# Nanobody changes at the surface of a Corynebacterium trypsin-like peptidase

The binder covers a largely nonpolar patch of strands and loops, edged with polar and charged residues, on a trypsin-like peptidase domain-containing protein from Corynebacterium. It is a 119-residue nanobody (VHH) that meets this surface with its three binding loops (CDR1, CDR2 and CDR3) and part of its framework. All structures and binding outcomes here are computed predictions, not laboratory measurements.

Target sequence: MPVLQSSDTNPVNDNRIASYFSVSPVSEQERRTCTASNIADNLWLVARHCSPKAGDRLRQYDGDEATVKRVHFMSDVDDLALVRVGSGIDAKAFDLPTSSVEKGDALTLIGYGANHEYSSIAKLKVEGFIESYPPEIGIPFHDLAIAVTTTPSRTCEGDSGSPAYTNNTIYATHTAAASNQECTNGKGNMTWLTVLNSKRVAWIKSVCRDEPAADSGRPSQATETSL

Starting binder: EVQLVESGGGLVQPGGSLRLSCAASGFTFSKYPMSWVRQAPGKGLEWVATIIQDGSLTDYVDSVKGRFTISRDNAKKSLYLQMNSLRAEDTAVYYCAKGPWIPGYKLYRGQGTLVTVSS

The two are predicted to dock like this:
């Protein structure tokens, strides 16, 4: 599934994102799965449903790579994860929002959908929100926005975790599309986003604040969680 | 207990029409977007249409645009699919479903209703 590719959209180079690769610990084969967004030097935001793990790999448009060293999850109901990577990528970071998106807001989504080696963009308009699904209906994630593409693209597999942003501020990440079957047909225009609300932003900031070297005792919200 | 019960399927000739219904119970129907998905014989699930909570926005797979209309009645807790100009390739089991598709997660759906489009 694209970023649905508008196959008529030129590739875009963006230093703030990377393609996310799941790497088999046995065969070492890699598979492109998601898009990651830089929040700080070595800290990248991905979707929780991408099942990130140590040993996975990020790759940028210019071929620069980094290996995932640690993973942080916020909770089972937040489709967010943060990965810390080793050296190899020098990226610019998105700014975190100071307010949540509202109905009618325009966003740009950029990602590596449709198993492409290049990223592309879609334009979105926020149309609605879902605070939670009850556990009995099987959708695990809370606080989602419903958006529509306003360009001919449709979001799809590979776009999971892609930033939905305006200027340099990331407001949401891609969670789901109306269909996850096939993105090459360019069909449908609804997508579901994980909103970076104040609670999620506070969690991201807590992970960004590393303790000073060697057991300083300074409080940190960046401890690894096994949520 | 959450239930989705589809009805209205049957045998119809090409060019014909059918109206599918889905009765929902066990949850606050008006709070959630709803979808129709279908499964042709020997094939995987294919998304057909989605409608948001208040009905103000719909979306369709291209192969059914202009022929199918999704609608909902929140007071009756019901979802509908009006299918016109049916074609042989529309033959499938049609399911009423909740929510979007997320990789690795199961789509909550009913038992389905069979639509057969044949001469």

Residues are numbered sequentially along each chain, without an antibody numbering scheme. Each mutant is made from, and compared with, the best design so far, initially the starting binder.

## 1. P33V/W101P

In the binder, CDR1 Pro33 rests on target Ile130, Ile146 and Trp192, while CDR3 Trp101 touches target Asn180 and makes a backbone-to-backbone hydrogen bond with Ala177. With P33V/W101P, the binder's predicted hold loosens greatly, and the mutant is dropped.

Val33 keeps only Ile130, and Pro101 has no stable partner. Proline lacks an amide hydrogen and restricts the backbone, which may disrupt the pairing with Ala177, though either change could contribute.

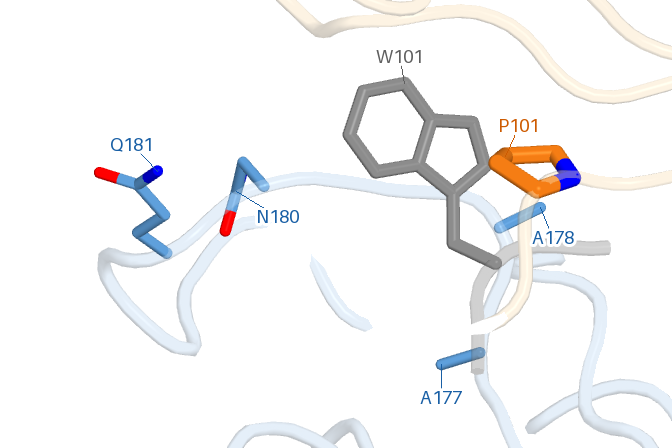
W101P near target Ala177, Ala178, Asn180 and Gln181, with the old side chain gray, the new one orange and target residues blue. Here and below, any dashes link polar atoms that lie close in one sampled model; the text follows the consensus of the predictions, so the two can differ.

## 2. W101F/Y105M

This mutant replaces binder Trp101, beside target Ala177 and Asn180, and CDR3 Tyr105, which lies against target Pro140 and Phe141. The computed effect on binding is unfavorable, so neither change is kept.

Met105 retains both partners, and Phe101 still reaches Asn180. The Ala177 hydrogen bond disappears, as does a salt bridge from binder Asp59 to target Arg154, and these polar losses may explain the result.

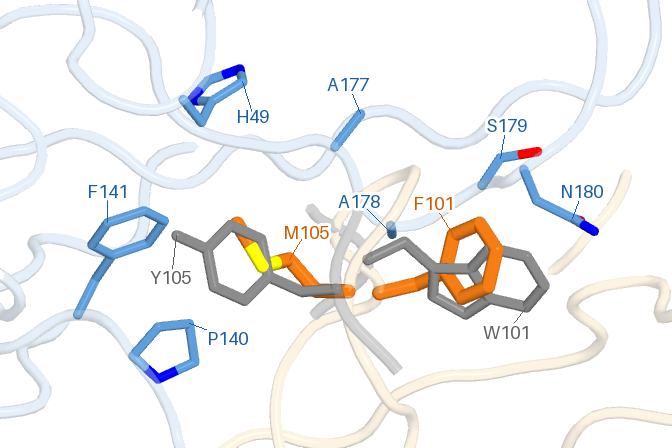
W101F/Y105M with target Pro140, Phe141, Ala177 and Asn180.

## 3. I52V/W101Y

Binder Ile52, in CDR2, touches target Met190, and Trp101 pairs with target Ala177 next to Asn180. I52V/W101Y is expected to leave the binder attached less tightly, and it is set aside.

Val52 keeps Met190 and adds target Ile146. Tyr101 touches Asn180 but loses the Ala177 bond, a loss that new framework hydrogen bonds to target Ala178 and Asn180 apparently fail to offset.

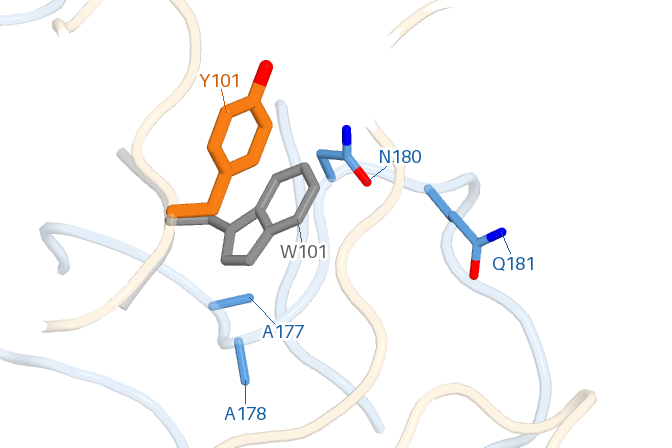
W101Y beside target Ala177, Ala178, Asn180 and Gln181.

## 4. T50I

Thr50, in the binder's CDR2, sits against target Met190. Following T50I, the binder is predicted to bind more weakly, so threonine stays.

Ile50 reaches target Trp192 as well as Met190, but other contacts lapse, including that of binder Pro100 with target Ala176. The larger side chain may gain its local contact by nudging the rest of the binder out of place.

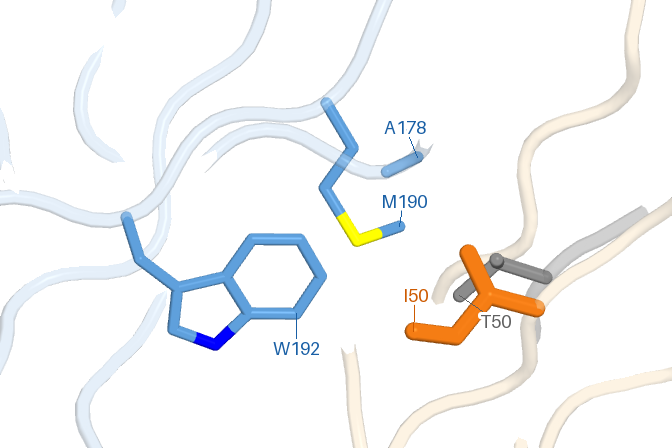
T50I with target Ala178, Met190 and Trp192.

## 5. W101R/Y108N

Two of the binder's CDR3 aromatics change: Trp101, at target Ala177 and Asn180, and Tyr108, which covers target Ile137. W101R/Y108N is likely a setback for predicted binding and is not carried forward.

Arg101 only grazes target Ala176 and Asn180, without the backbone bond, and Asn108 makes no lasting contact. Trading broad rings for a flexible charged chain and a short amide probably removes useful packing.

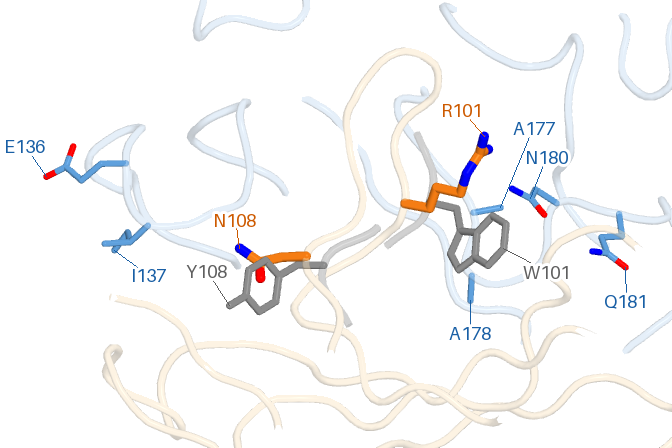
W101R/Y108N with target Glu136, Ile137, Ala177 and Asn180.

## 6. P103A/Y105M

In the binder's CDR3, Pro103 touches target His49, and Tyr105 lies on target Pro140 and Phe141. With P103A/Y105M, the modelled grip loosens, and the starting binder remains the best design so far.

Ala103 loses His49, whereas Met105 keeps its partners and adds target Gly138. The salt bridge from binder Asp59 to target Arg154 also goes. A less rigid loop or the missing aromatic ring could be responsible.

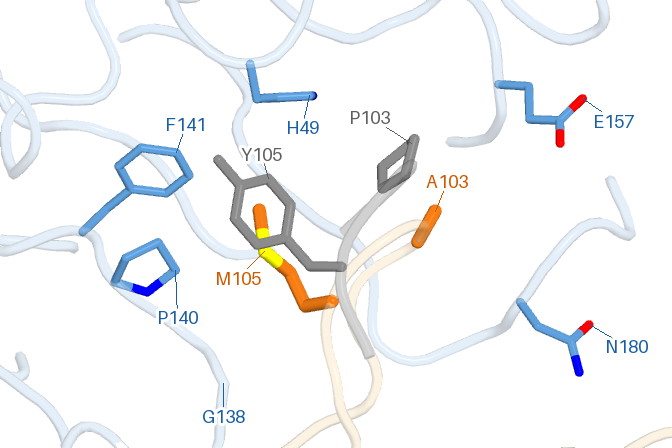
P103A/Y105M near target His49, Gly138, Pro140 and Phe141.

## 7. W101F/Y105F

Phenylalanine replaces both binder Trp101, at target Ala177 and Asn180, and binder Tyr105, at target Pro140 and Phe141. The predicted effect on binding is unfavorable, and the pair is dropped.

Phe105 adds target His49 to the existing contacts, but Phe101 merely brushes target Ala177 and Ala178. The missing backbone bond is again a plausible cause, although a role for the tyrosine hydroxyl cannot be excluded.

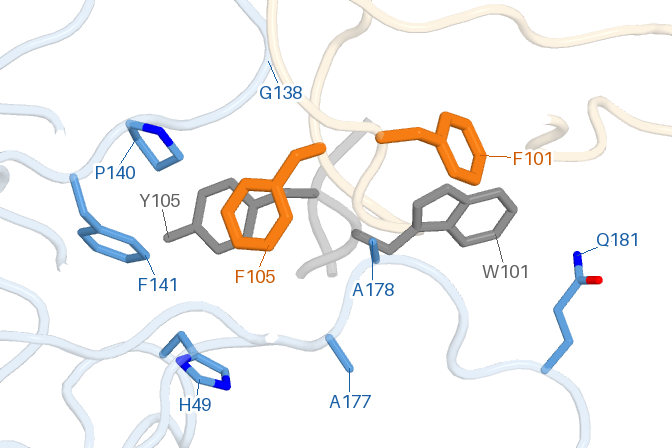
W101F/Y105F with target His49, Pro140, Phe141, Ala177 and Ala178.

## 8. P100T

Binder Pro100, in CDR3, nestles among target Tyr133, Ala176 and Trp192. P100T is expected to leave the binder holding far less tightly, so proline stays.

Thr100 retains only Trp192, and its neighbor Trp101 loses the hydrogen bond to target Ala177. This single change suggests that the proline ring both fills a nonpolar hollow and sets the backbone shape for the next residue.

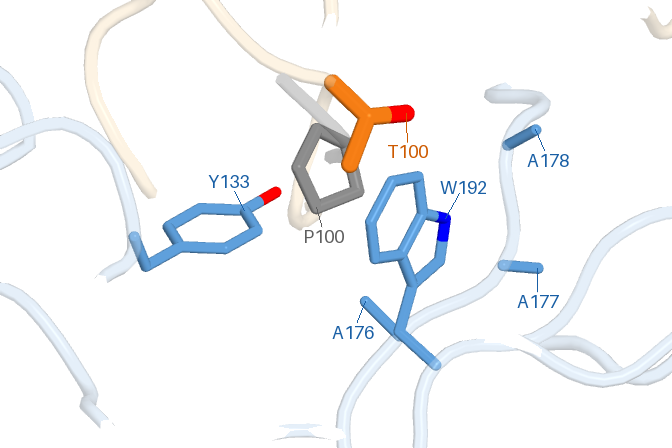
P100T among target Tyr133, Ala176, Ala177 and Trp192.

## 9. G99R/P103M

In the binder's CDR3, Gly99 skims target Tyr133 and Pro103 meets target His49. Following G99R/P103M, computed binding is weaker, and neither change is kept.

Arg99 lies against target Tyr133, Gly138 and Ile139, and Met103 keeps His49. The contacts do not explain the decline. One possibility is that the loop depends on backbone angles that glycine adopts easily.

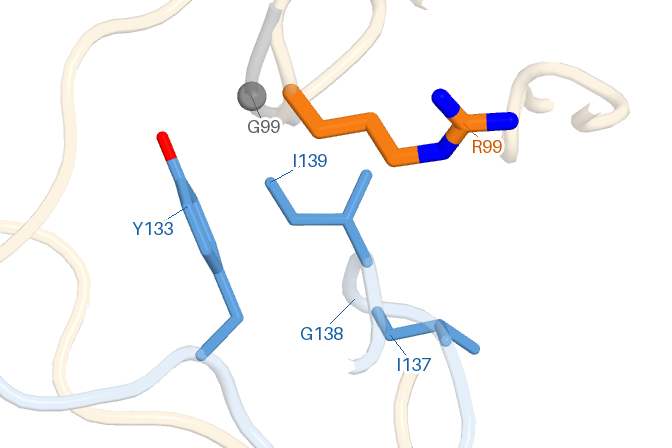
G99R beside target Tyr133, Ile137, Gly138 and Ile139.

## 10. L57A/I102L

Binder Leu57, in CDR2, touches target Glu127, Val148 and Met190, while CDR3 Ile102 sits among target His49, Phe141, Thr175 and Ala176. L57A/I102L is likely an improvement in predicted binding, and it becomes the best design so far.

Ala57 keeps only Glu127, and Leu102 exchanges Thr175 for target Ile139. Leucine's branching may suit this mostly nonpolar site, but neither change is tested alone. Binder Val2 and Trp47 lose target Glu136 and Arg154, respectively, as in many earlier mutants, so those contacts seem dispensable.

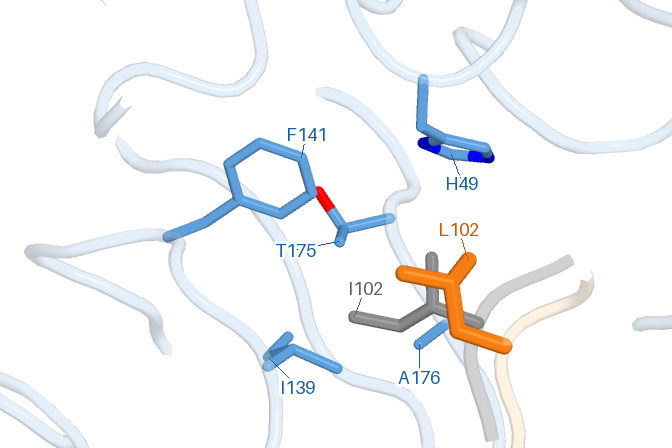
I102L among target His49, Ile139, Phe141, Thr175 and Ala176.

## 11. D59H/P100I

Binder Asp59, in CDR2, now touches target Asn189 and Met190, and Pro100 contacts target Tyr133, Ile139, Ala176 and Trp192. With D59H/P100I, the predicted hold loosens sharply, and the mutant is discarded.

His59 hydrogen-bonds to the backbone of target Gly188 and keeps Asn189 but leaves Met190. Ile100 loses Tyr133. Giving up proline's shape may matter, though the histidine could share the cost.

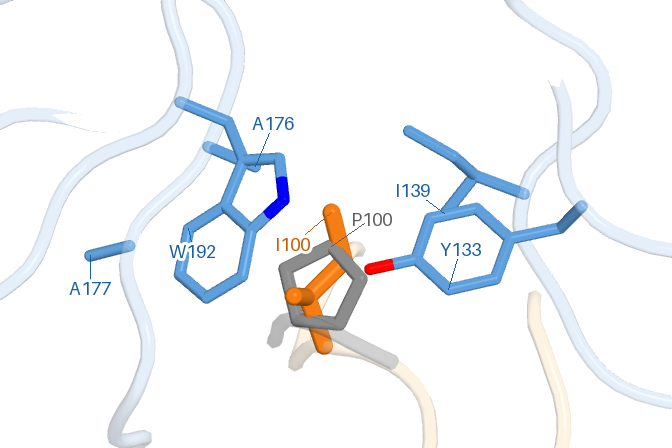
P100I with target Tyr133, Ile139, Ala176 and Trp192.

## 12. G99E

Binder Gly99 has only a glancing contact with target Tyr133. The computed effect of G99E on binding is strongly unfavorable, so glycine stays.

Glu99 makes a backbone hydrogen bond to Tyr133 and presses against target Ala178 and Trp192, while binder Lys98 loses target Pro134. Crowding a carboxylate into nonpolar surroundings probably costs more than the added contacts return.

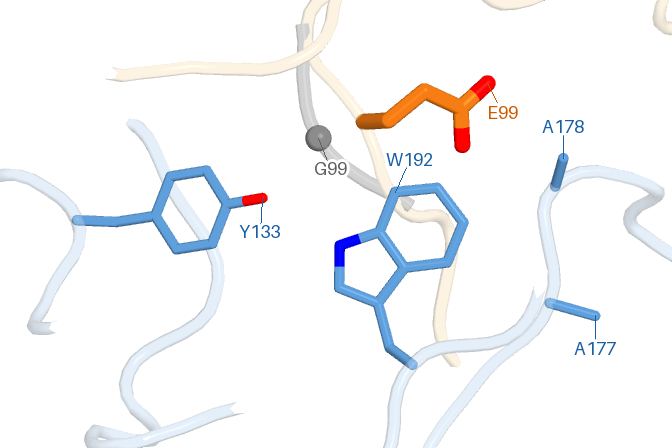
G99E near target Tyr133, Ala177, Ala178 and Trp192.

## 13. Y108F

Binder Tyr108 rests on target Ile137, and this change removes its hydroxyl. Y108F is expected to leave the binder attached about as tightly, and it is not adopted.

Phe108 still covers Ile137, with a few contacts shifting elsewhere. The ring appears to do the work at this position.

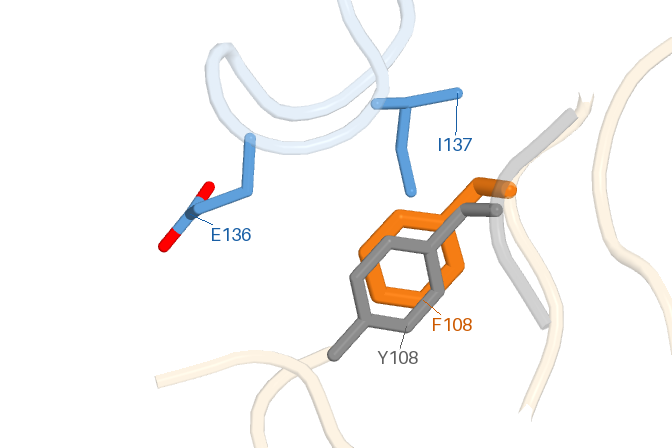
Y108F beside target Glu136 and Ile137.

## 14. P33V/P100I

Two binder prolines change: Pro33, on target Ile130, Ile146 and Trp192, and Pro100, on target Tyr133, Ile139, Ala176 and Trp192. Following P33V/P100I, the binder is modelled to bind more weakly, so both prolines stay.

Val33 keeps Ile130 and gains a backbone hydrogen bond to Tyr133, while Ile100 touches only Trp192. Both replacements are hydrophobic, which suggests that shape matters here as well as nonpolar character.

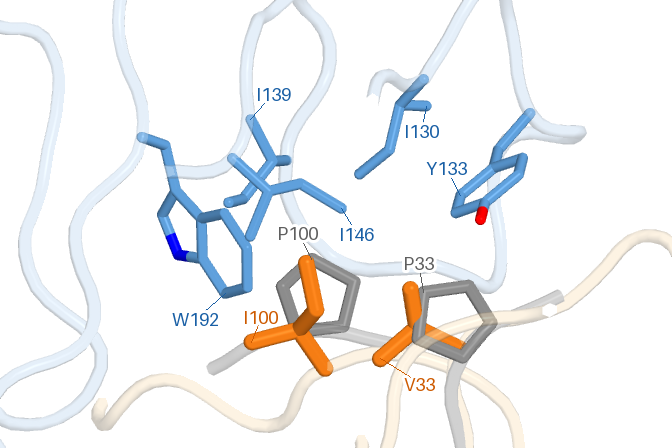
P33V/P100I with target Ile130, Tyr133, Ile139, Ile146 and Trp192, the old binder overlaid on the new pose.

## 15. K98L

Binder Lys98, at the base of CDR3, lies along target Tyr133, Pro134 and Ile137. K98L is likely a gain in predicted binding, and it joins L57A/I102L in the best design so far.

Leu98 touches Tyr133 and Ile137, while binder Val2 picks up Pro134 and target Glu136, making a backbone hydrogen bond to the latter. The lysine has no salt bridge to the target, so leucine plausibly offers similar packing without the cost of shielding a charge from water.

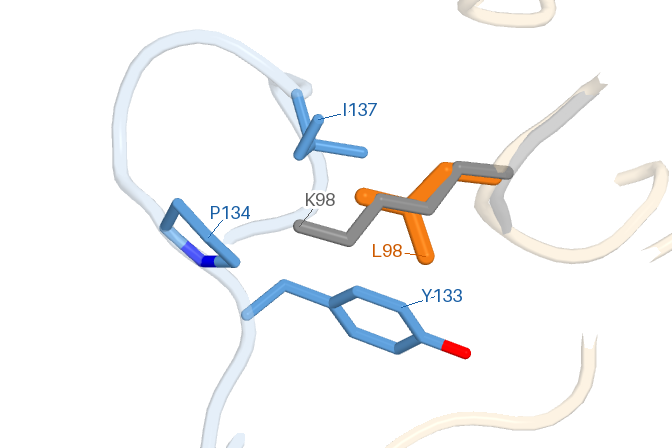
K98L against target Tyr133, Pro134 and Ile137.

## 16. W101F/P103Q

Binder Trp101 now touches target Ser179 and Asn180 while bonding to Ala177, and Pro103 just brushes target His49. With W101F/P103Q, the predicted hold is essentially unchanged, and the best design so far stands.

Phe101 preserves both contacts and the backbone bond, while Gln103 only grazes target Thr33, His49 and Ser160. The earlier Phe101 mutants lose that bond and fare worse, so backbone pairing may matter more than the identity of the ring.

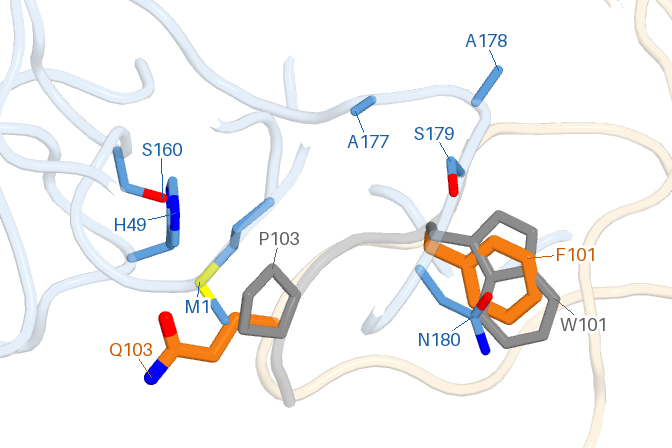
W101F/P103Q with target His49, Ser160, Ala177, Ser179 and Asn180.

## 17. I52V

Binder Ile52 now contacts target Glu127 and Met190. The computed effect of I52V on binding is roughly neutral, and isoleucine stays.

Val52 keeps both partners and adds target Ile146, so the site seems to accept either branched side chain. This points toward W101Y as the liability in mutant 3, although the surrounding design differs.

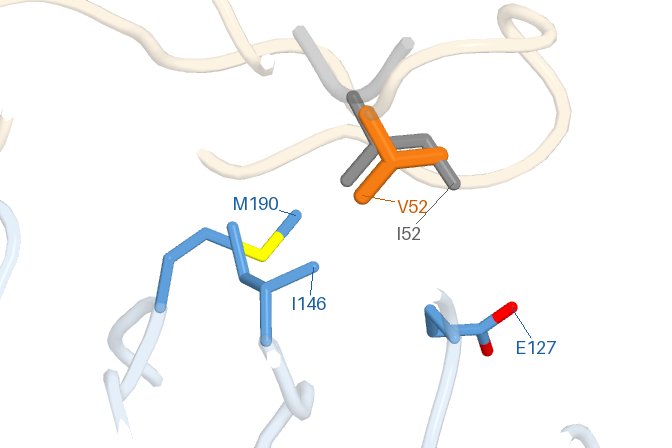
I52V near target Glu127, Ile146 and Met190.

## The resulting design and what the target wants

The overall best design is mutant 15, which carries L57A/K98L/I102L. It is predicted to bind far better than the starting binder, and its interface is modelled with confidence.

Final sequence: EVQLVESGGGLVQPGGSLRLSCAASGFTFSKYPMSWVRQAPGKGLEWVATIIQDGSATDYVDSVKGRFTISRDNAKKSLYLQMNSLRAEDTAVYYCALGPWLPGYKLYRGQGTLVTVSS

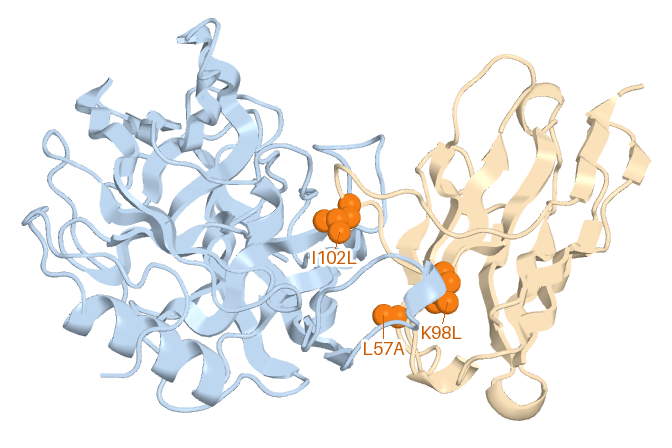
The whole final complex, with the target pale blue, the binder pale orange and the side chains changed by L57A/K98L/I102L as orange spheres.

The predictions favor a binder whose CDR3 keeps its shape. Gly99 and Pro100 sit by target Tyr133, with the proline also meeting Ala176 and Trp192. An aromatic residue at binder position 101 is favored as long as its backbone pairs with target Ala177. Leucine suits binder position 98, against target Tyr133 and Ile137. Binder Leu102, near target His49 and Phe141, is supported only together with Ala57.

Around this core, the predictions favor keeping binder Thr50 by target Met190, and they accept isoleucine or valine at binder position 52 and tyrosine or phenylalanine at 108. Binder Pro33, on target Ile130, Ile146 and Trp192, and binder Tyr105, on target Pro140 and Phe141, also look worth keeping, though that evidence comes only from paired changes.

The clearest changes to avoid, by these predictions, are G99E, P100T and T50I, along with combinations that replace Pro100 or break the backbone bond to target Ala177. Extra contacts alone are a poor guide, since larger residues at binder positions 50 and 99 touch more of the target in mutants that are predicted to bind less well.